# Reading a Binding Site One Mutation at a Time

Consider R108, an arginine on a helix of the target. The starting binder greets it several times over: Y18 and G19 each give it a hydrogen bond from their backbones, and L20 and E23 rest against it. What else does a surface like this ask for? The target is a JAB domain-containing protein from Zavarzinia, and the binder is a 64-residue minibinder. Near R108 lie the target's Q107 and R111; further along come the greasy L104, the small A100 and A101, and the acidic E97 and D99.

No structure or binding result here was measured; a computer model produced them all.

Target sequence: MARALRLSAAALAALRAHAAAEHPREACGFLLGPAAEGLPPETRRPGAGRGLWTREAPFPSRDPGPRRDDAERGDAFADEALPSPNLAPDGALDTFEIDAALHLKLQREARAVGRRIVGLYHSHPASAPIPSPRDREGAYDHSLVWLIVGADGACRAWWPGPDGFCEAYLEVCP

Starting binder, our first parent sequence: QDEDRFYFRLLKRILREYGLEDEFDTIFVAFNESNFRRVFEEFGIDVNEDTFLKLFRVLKRLRQ

The two are predicted to dock like this:
């Protein structure tokens, strides 16, 4: 059975809007969700307010977060999509490069409020939502699920692995 | 090698000093030199160019 990505409708709408806004360049960014286990051990640090989000953990959301069986199957749950600048050269319309400084900053900020980066997204402005050879070269962290937005707005999710990408089951949650 | 071991320990010390010790495994996403330089710029990590390049070399080796 294929591993799943559960993605909130709000996060999907946000990343689609980002892809449309960046056309004809590739959009890219992060998928975030609740930490799978435990609470973040660290308190908020001075200067953390420059992150994309610096709020403390809110009251429990209406969405329950990760289901108990998600971790057993190696599934992911994301309820937020946050944009990254695409650091690829301006004329490169078939590639993306996520901002690593932002990645580290968001990972640290997310952990401080009981959240984590569960995956990455990017868009293919002129092609299907299928990993390209360049995407395969860039998929070095196999713990992160990939969501790709195709030219017609269709989305497909993919788990990187030692033999390349395996398609994930994409479940959109209200 | 002894030089690589030295710069590996230096990288870990730098990450600790700048509050990034828990981000050690994530630093490997910055295997492009310019993107790795942006990490140092964002967190205010000031090392000379020779040291920077040696840290980047160690990062690339650790990813293999």
């Amino acid at each position: 059975m294929a591993r799943a990505l559960r993605l909130s409708a709000a996060a999907l709408a946000a990343l689609r809007a980002h892809a449309a806004a960046e056309h004809p360049r590739e959009a890219c960014g992060f998928l975030l969700g609740p930490a799978a286990e435990g609470l973040p051990p660290e308190t908020r640090r001075p200067g953390a307010g420059r992150g994309l989000w610096t709020r403390e953990a809110p009251f429990p959301s209406r969405d329950p977060g990760p289901r108990r069986d998600d971790a057993e199957r190696g599934d992911a749950f994301a309820d937020e999509a946050l944009p990254s600048p695409n650091l690829a050269p301006d004329g490169a319309l078939d590639t993306f490069e996520i901002d690593a400084a932002l990645h580290l900053k968001l990972q640290r900020e997310a952990r401080a409020v009981g959240r984590r980066i569960v995956g990455l997204y990017h868009s293919h402005p002129a092609s299907a939502p299928i990993p390209s050879p360049r995407d395969r070269e860039g998929a070095y962290d196999h713990s992160l699920v990939w969501l790709i937005v195709g030219a017609d707005g269709a989305c497909r999710a993919w788990w990187p692995g030692p033999d390349g990408f395996c398609e994930a089951y994409l479940e959109v949650c209200p | 090698q002894d030089e690589d071991r030295f710069y590996f320990r230096l990288l870990k010390r730098i990450l600790r000093e700048y509050g990034l010790e828990d981000e050690f495994d994530t630093i490997f996403v910055a295997f492009n030199e310019s993107n790795f330089r942006r990490v140092f710029e964002e967190f205010g990590i000031d090392v000379n160019e020779d040291t920077f390049l040696k840290l980047f070399r160690v990062l690339k080796r650790l990813r293999q």

## 1. L20->Q with N35->H

Two mutations arrive together. Binder L20, in a loop, rests against target R108. Binder N35, on helix 3, hydrogen-bonds through its side chain to E97 and to the backbones of I98 and A100. May I ask you whether this double variant binds the target less or more avidly than the parent sequence?

Prediction: Less avidly, by a large margin, so the parent stays. The model settles on no reliable placement, leaving no new contacts to read. Losing a greasy side chain and an amide together may both matter; this round can't divide the blame.

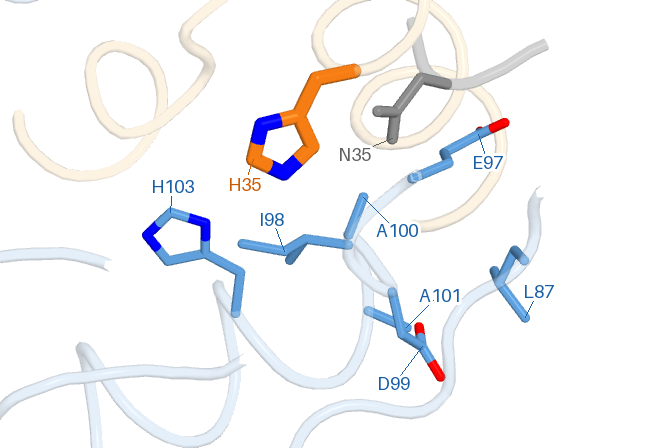
Close-up of N35->H, with the old side chain gray, the new one orange, and target residues including E97, I98 and A100 blue. Only one of the repeated predictions is pictured each time, with dashes for its possible hydrogen bonds; the text goes by what most predictions agree on, which may be fewer bonds.

## 2. R38->Q

Binder R38 sits on helix 3, touching target L87 and forming a salt bridge with D99. Glutamine is polar but uncharged. Should R38->Q go into the affinity-maturation round?

Prediction: No; it seems to undermine binding severely, and the parent is kept. No trustworthy pose emerges. The likely reason is charge: glutamine can't replace the salt bridge to D99.

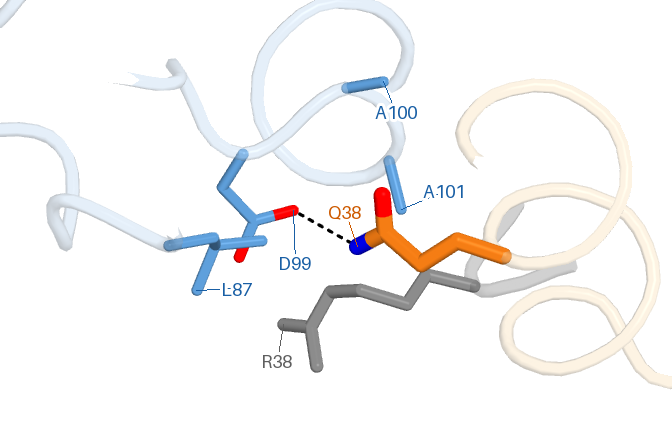
Close-up of R38->Q beside target residues L87, D99, A100 and A101.

## 3. T26->E

Binder T26, on helix 2, nestles against target H103, L104 and Q107, and hydrogen-bonds to Q107. Glutamate is larger and negatively charged. Does T26->E reduce how well the binder holds onto the target?

Prediction: Yes, the hold is greatly reduced, and the parent stands. The binder's position can't be modelled with confidence. A plausible reason is that a charge sits poorly where the old residue lay against greasy L104.

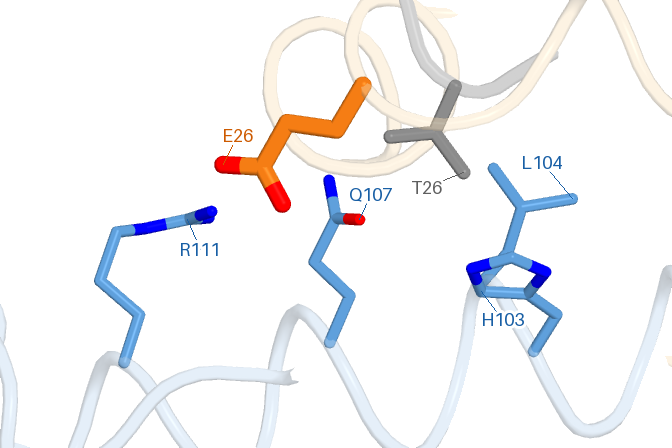
Close-up of T26->E, the variant laid onto the earlier design's pose, near target H103, L104, Q107 and R111.

## 4. T26->A

Same position, same parent, opposite direction: the side chain shrinks to a methyl group. The threonine's contacts are still H103, L104 and Q107. Does T26->A leave the binding affinity of the binder intact?

Prediction: Yes, affinity is about the same, and the parent is retained. Alanine still meets H103 and L104 but gives up Q107. Elsewhere, D22 gains a backbone hydrogen bond to R111, while V29 loses its contacts with Y140. Perhaps these small gains and losses balance.

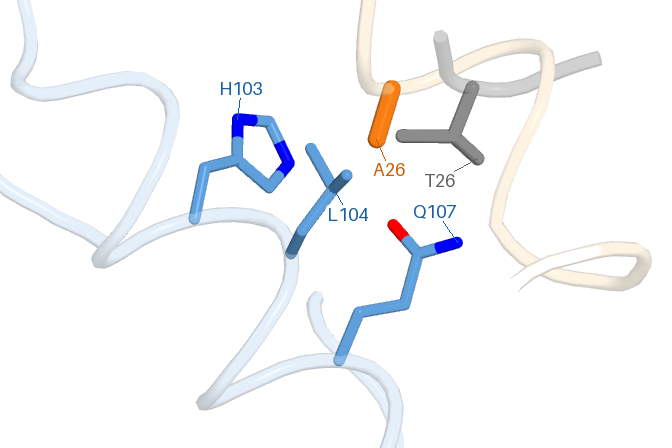
Close-up of T26->A with target residues H103, L104 and Q107.

## 5. V29->L with E42->Q

Binder V29, on helix 2, touches target A100, H103 and Y140, and its backbone hydrogen-bonds to Y140. Binder E42, on helix 3, leans on A101. Leucine is slightly larger than valine; glutamine removes glutamate's charge. Does this double variant enhance binding of the binder to the target?

Prediction: No, it reduces binding sharply, and the parent remains. Without a dependable pose, the contacts don't explain the result, nor do they show which mutation matters more.

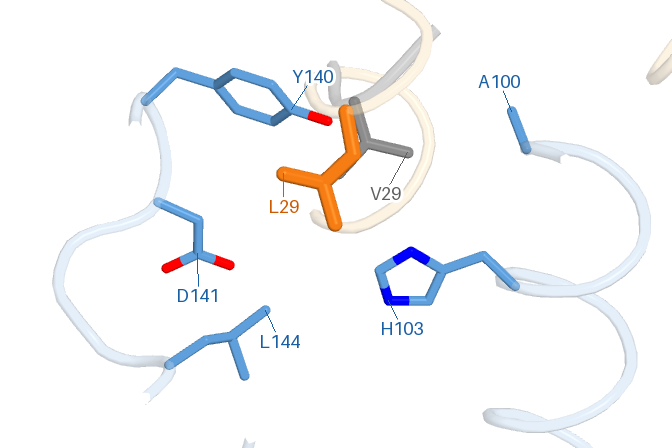
Close-up of V29->L, the variant laid onto the earlier design's pose, near target A100, H103, Y140, D141 and L144.

## 6. R63->Y

Binder R63, near the end of helix 4, lies against target Y140. Tyrosine offers a ring in place of a long, charged chain. What's the binding verdict on R63->Y?

Prediction: Unfavorable: weaker binding, though not a collapse. The parent carries on. Y63 only grazes Y140, and the binder also loses L20's contact with R108 and V29's backbone hydrogen bond to Y140. Thinner contact, here and nearby, probably accounts for the drop.

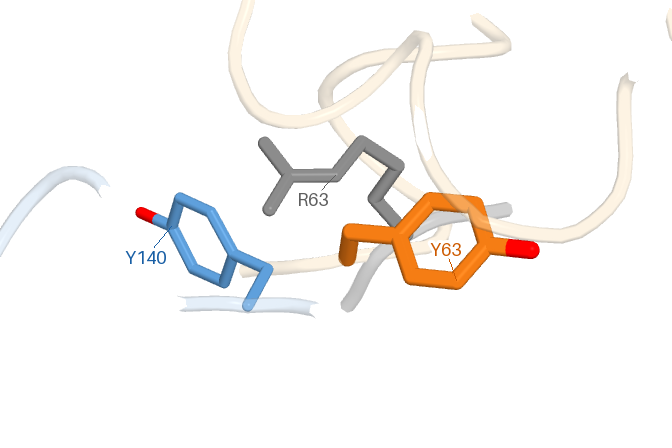
Close-up of R63->Y with target residue Y140.

## 7. L20->I with T26->R

L20 again starts against target R108, and T26 against H103, L104 and Q107. Isoleucine keeps the grease but changes the shape; arginine brings length and positive charge. Would you expect the double variant to bind more or less avidly than the parent sequence?

Prediction: Less avidly, and far so; the parent is unchanged. The model can't place this binder securely. Arginine at 26 may be unwelcome near the target's own positive R108 and R111, but the paired mutation keeps that tentative.

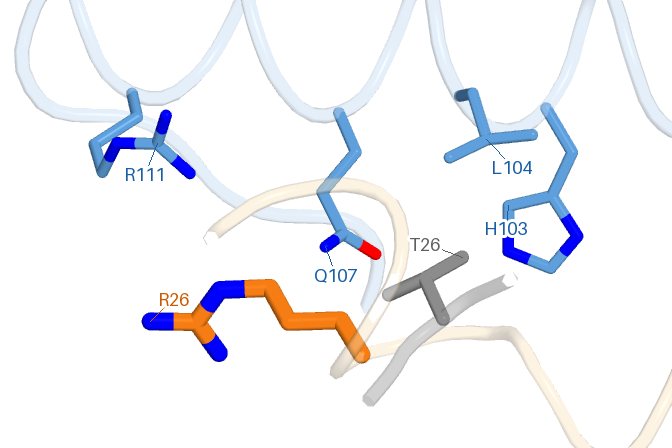
Close-up of T26->R, the variant laid onto the earlier design's pose, near target H103, L104, Q107 and R111.

## 8. T26->E with A30->S and E42->R

Now three at once. T26 has the contacts we know; A30, in a loop, just brushes target A100; E42 leans on A101. The mutations add a negative charge, a hydroxyl and a reversed charge. Should this trio go into the affinity-maturation round?

Prediction: No; it seems to undermine binding badly, so the parent holds its place. Again there is no reliable pose. T26->E alone already carries a large predicted loss, so it may suffice here; the other two remain unjudged.

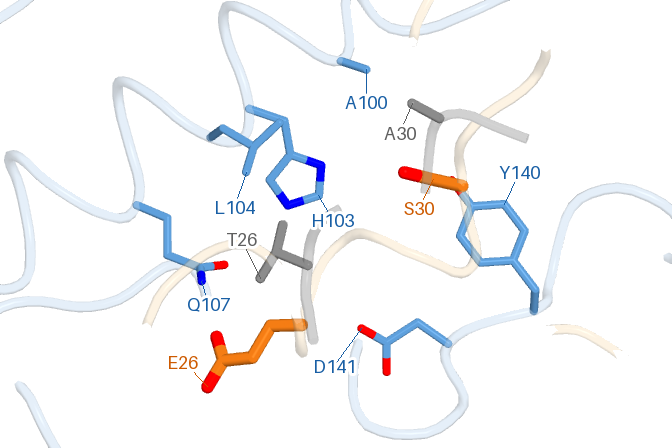
Close-up of T26->E and A30->S, the variant laid onto the earlier design's pose, near target residues including A100, H103 and L104.

## 9. E23->G with R38->Q

Binder E23, in a loop, touches target L104, Q107 and R108, hydrogen-bonds to Q107 and forms a salt bridge with R111. R38 pairs with D99. Glycine has no side chain to offer. Does this pair of mutations loosen the binder's hold?

Prediction: Yes, the hold is much reduced, and the parent survives. No firm pose is found. Both mutations remove a charge that faces its opposite, but R38->Q alone already predicts a large loss, so E23's share is unknown.

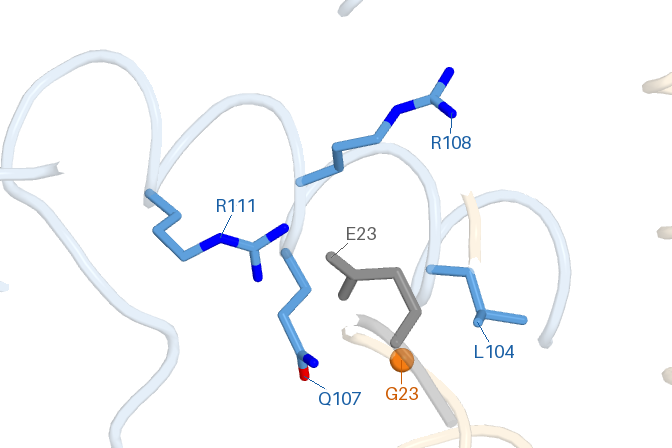
Close-up of E23->G, the variant laid onto the earlier design's pose, near target L104, Q107, R108 and R111.

## 10. D22->E

Binder D22, in a loop, makes only slight contact with target Q107 and R111. Glutamate keeps the negative charge and adds one carbon of length. Does D22->E leave the binding affinity intact?

Prediction: No, affinity actually increases, and this variant becomes the new parent sequence. E22 now settles against R111, though V29 loses its contacts with Y140. The extra length probably brings the negative charge nearer to the positive arginine.

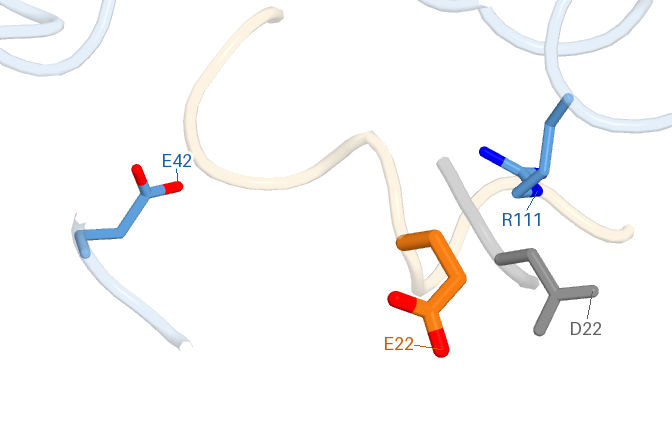
Close-up of D22->E with target residue R111 and the binder's own E42.

## 11. T26->S with R38->L and R63->F

In the new parent, T26 still touches H103, L104 and Q107, and R38 still pairs with D99. R63 touches Y140 and also hydrogen-bonds to the backbone of E137. Does the triple variant enhance binding to the target?

Prediction: No, it reduces binding strongly; the parent with E22 stays. S26 keeps only the hydrogen bond to Q107, L38 scarcely meets L87 and A101, and F63 still touches Y140. V39 gains L104, but E23 loses its hydrogen bond to Q107. The missing charge at 38 is a likely contributor, not a proven sole cause.

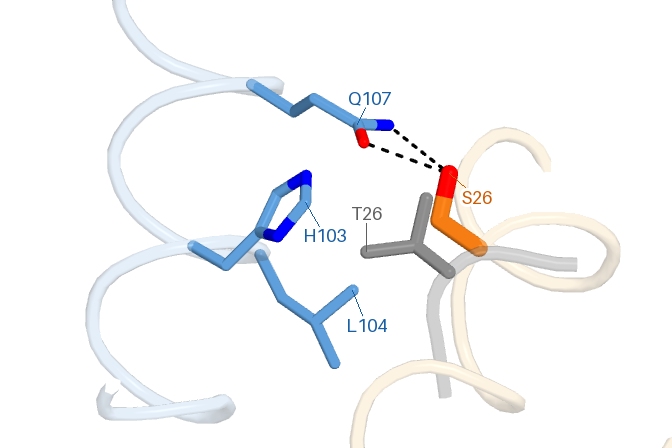
Close-up of T26->S with target residues H103, L104 and Q107.

## 12. L20->I with T26->L and R63->A

Here L20 touches target L104 and R108, T26 has its usual three neighbors, and R63 reaches Y140 and the backbone of E137. What's the binding verdict on this trio?

Prediction: Unfavorable: much weaker binding. The parent is kept. The pose is too uncertain to interpret, and nothing separates the three effects.

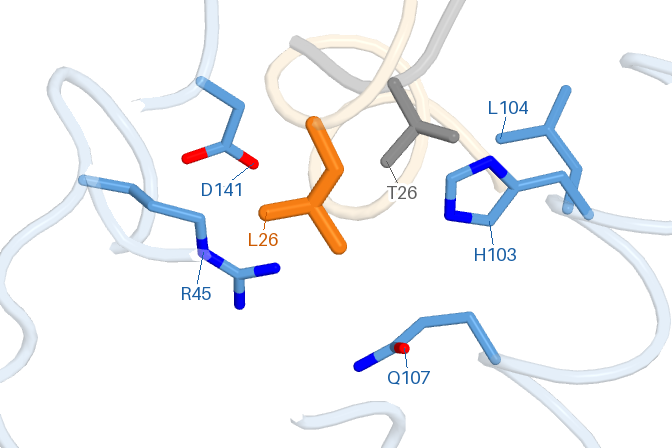
Close-up of T26->L with target residues R45, H103, L104, Q107 and D141.

## 13. N35->H

Histidine returns at 35, this time alone. N35 touches target E97 and A100, with side-chain hydrogen bonds to E97 and to the backbones of I98 and A100. Does the variant bind more or less avidly than the parent sequence?

Prediction: Less avidly, by a wide margin; the parent remains. H35 still touches E97 and A100, but its hydrogen bonds are gone and the whole pose shifts. F31 gains A100 and L104, and S34 bonds to E97, while N32 loses its bond to E97 and F43 loses R108. Histidine probably can't replace the amide's hydrogen bonding.

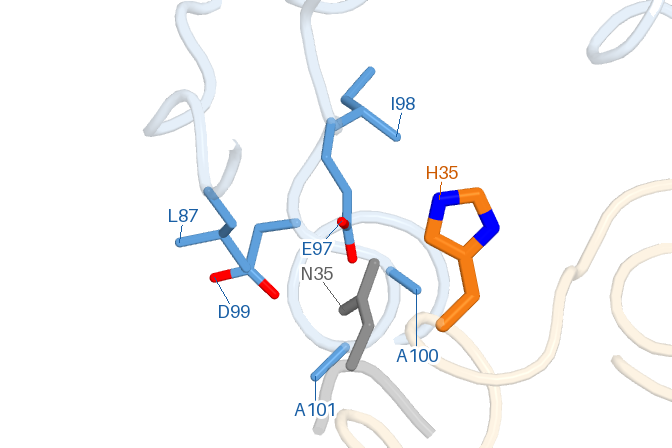
Close-up of N35->H with target residues including L87, E97, I98 and A100.

## 14. F43->V

Binder F43, on helix 3, covers target L104, K105 and R108. Valine is greasy too, but much smaller and without a ring. Should F43->V go into the affinity-maturation round?

Prediction: No; it seems to undermine binding heavily, and the parent continues. No convincing pose is produced. Lost size is the likeliest reason: valine has less surface to spread over these neighbors.

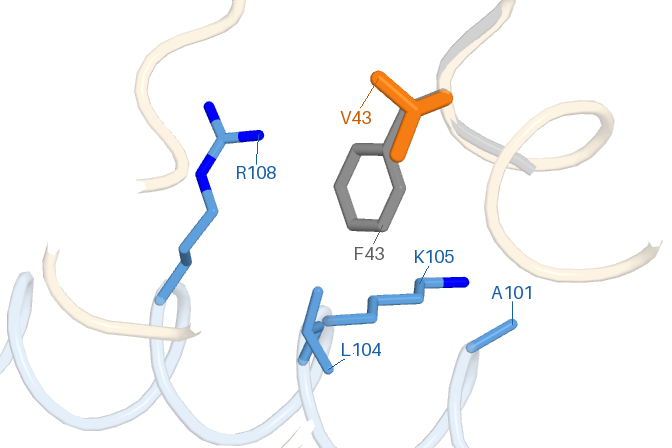
Close-up of F43->V, the variant laid onto the earlier design's pose, near target A101, L104, K105 and R108.

## 15. T26->A with F31->Y and N32->S

T26 touches H103, L104 and Q107. Binder F31, in a loop, has no steady target contact, while its neighbor N32 hydrogen-bonds to E97. Does this triple variant reduce how well the binder holds on?

Prediction: No, the hold becomes firmer, and all three mutations enter the new parent sequence. A26 keeps H103 and L104. Y31 touches E97 and G138, its backbone bonding to E97 and its side chain to the backbones of E137 and G138. S32 bonds to E97 through both backbone and side chain. Some contacts vanish, including R63 with Y140. Tyrosine's added hydroxyl plausibly helps, but the trio shares the credit.

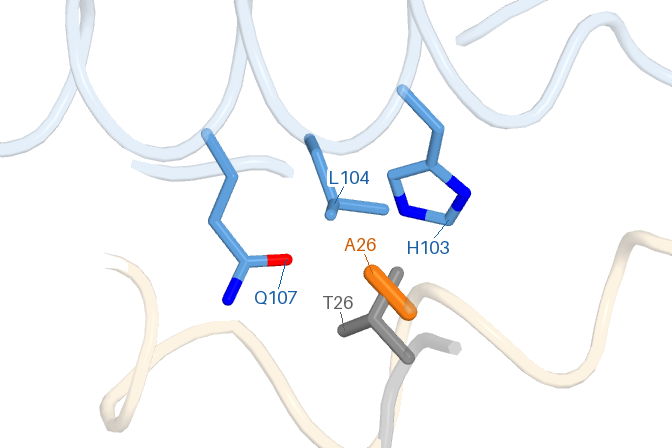
Close-up of T26->A with target residues H103, L104 and Q107.

## 16. Y18->D with Y31->L and E42->R

Binder Y18, on helix 1, lightly touches target R108. Y31 has the contacts just described, and E42 leans on A101. Does this trio leave the binding affinity intact?

Prediction: No, affinity drops steeply, and the parent is untouched. L31 merely skims E97, while R42 comes near K105, placing like charges together. D18 still meets R108 only lightly. E22 gains a salt bridge with R111 and R63 regains Y140, without rescuing the prediction. Lost polarity at 31 and repulsion at 42 are both plausible causes.

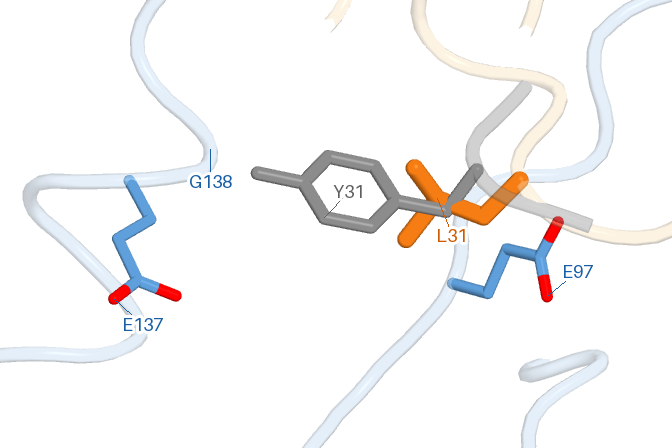
Close-up of Y31->L with target residues E97, E137 and G138.

## 17. F24->L with V29->F

Binder F24, on helix 2, has no steady target contact. V29, on the same helix, touches I98, A100 and H103. One mutation removes a ring, the other adds one. Does the double variant enhance binding to the target?

Prediction: Yes, it enhances binding, and both mutations are carried into the new parent. L24 still touches nothing steadily. F29 meets H103, L120, D141 and L144; E23 regains its bond to Q107, and Y31 and R63 touch Y140. Phenylalanine's larger greasy surface probably helps, though the pair was tested together.

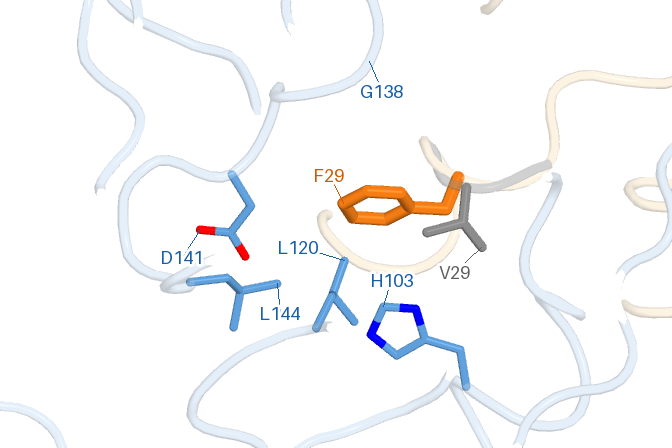
Close-up of V29->F, the old binder laid onto the new pose, with target residues H103, L120, G138, D141 and L144.

## 18. D50->E with K60->E

Both binder residues lie on helix 4, and neither has a steady target contact. One mutation keeps its negative charge; the other turns positive into negative. What's the binding verdict?

Prediction: Indifferent: no real change, so the parent stays. E50 and E60 remain clear of the target, though E42 loses a salt bridge with K105. Distance from the interface probably explains the small effect.

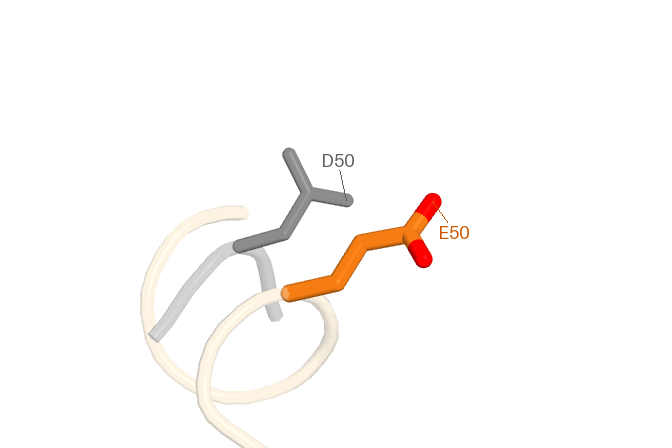
Close-up of D50->E, with no target residue close enough to be drawn.

## 19. L20->F with I27->V and R63->H

L20 touches target L104 and R108, I27 on helix 2 only brushes L104, and R63 touches Y140. Does this triple variant bind more or less avidly than the parent sequence?

Prediction: Less avidly, by a large margin, so the parent is kept. F20 and H63 keep their predecessors' contacts, and V27 gains L104. Yet E22 and E23 lose their hydrogen bonds to Q107, and F29 loses D141. Those losses may contribute, but the contacts don't fully explain so large a drop.

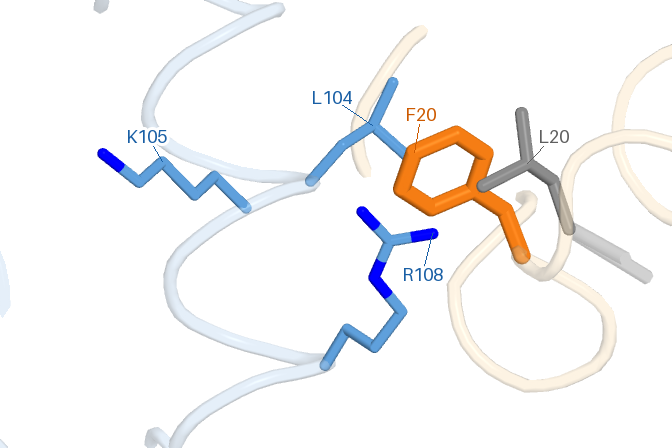
Close-up of L20->F with target residues L104, K105 and R108.

## What this target wants from a binder

The best design is the one from round 17, carrying D22->E, F24->L, T26->A, V29->F, F31->Y and N32->S. It is predicted to bind far better than the start.

Final binder: QDEDRFYFRLLKRILREYGLEEELDAIFFAYSESNFRRVFEEFGIDVNEDTFLKLFRVLKRLRQ

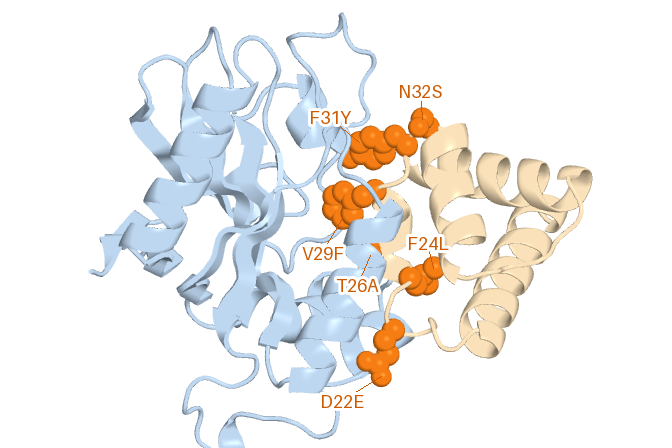
The whole final complex, with the target pale blue, the binder pale orange, and side chains that differ from the start shown as orange spheres.

What do the predictions favor? At 35, an asparagine whose side chain hydrogen-bonds to E97 and the backbones of I98 and A100; histidine alone costs a great deal. At 38, a positive arginine facing D99; uncharged glutamine alone fails badly. At 43, a broad phenylalanine over L104, K105 and R108, not a small valine.

At 22, a glutamate suits positive R111. E23 makes similar use of R111 and also bonds to Q107, but its only replacement came alongside a harmful mutation. At 26, small alanine is tolerated and glutamate is not; arginine, leucine and serine appear only in losing groups.

At 29, phenylalanine looks promising beside H103, L120 and L144, and at 31 and 32, tyrosine and serine offer hydrogen bonds around E97 and G138. Each came with company, so their separate worth is uncertain. Keeping leucine at 20 and arginine at 63 is the cautious choice: every replacement tried coincides with a loss, though only R63->Y was tested alone. At 42, glutamate can pair with K105, whereas arginine brings like charges together.

What should be avoided, then? Above all, uncharged residues opposite D99, a negative charge at 26, and the loss of N35's hydrogen bonds. Keeping old contacts is not enough by itself, as round 19 shows, and mutations far from the surface, like those in round 18, are expected to change little.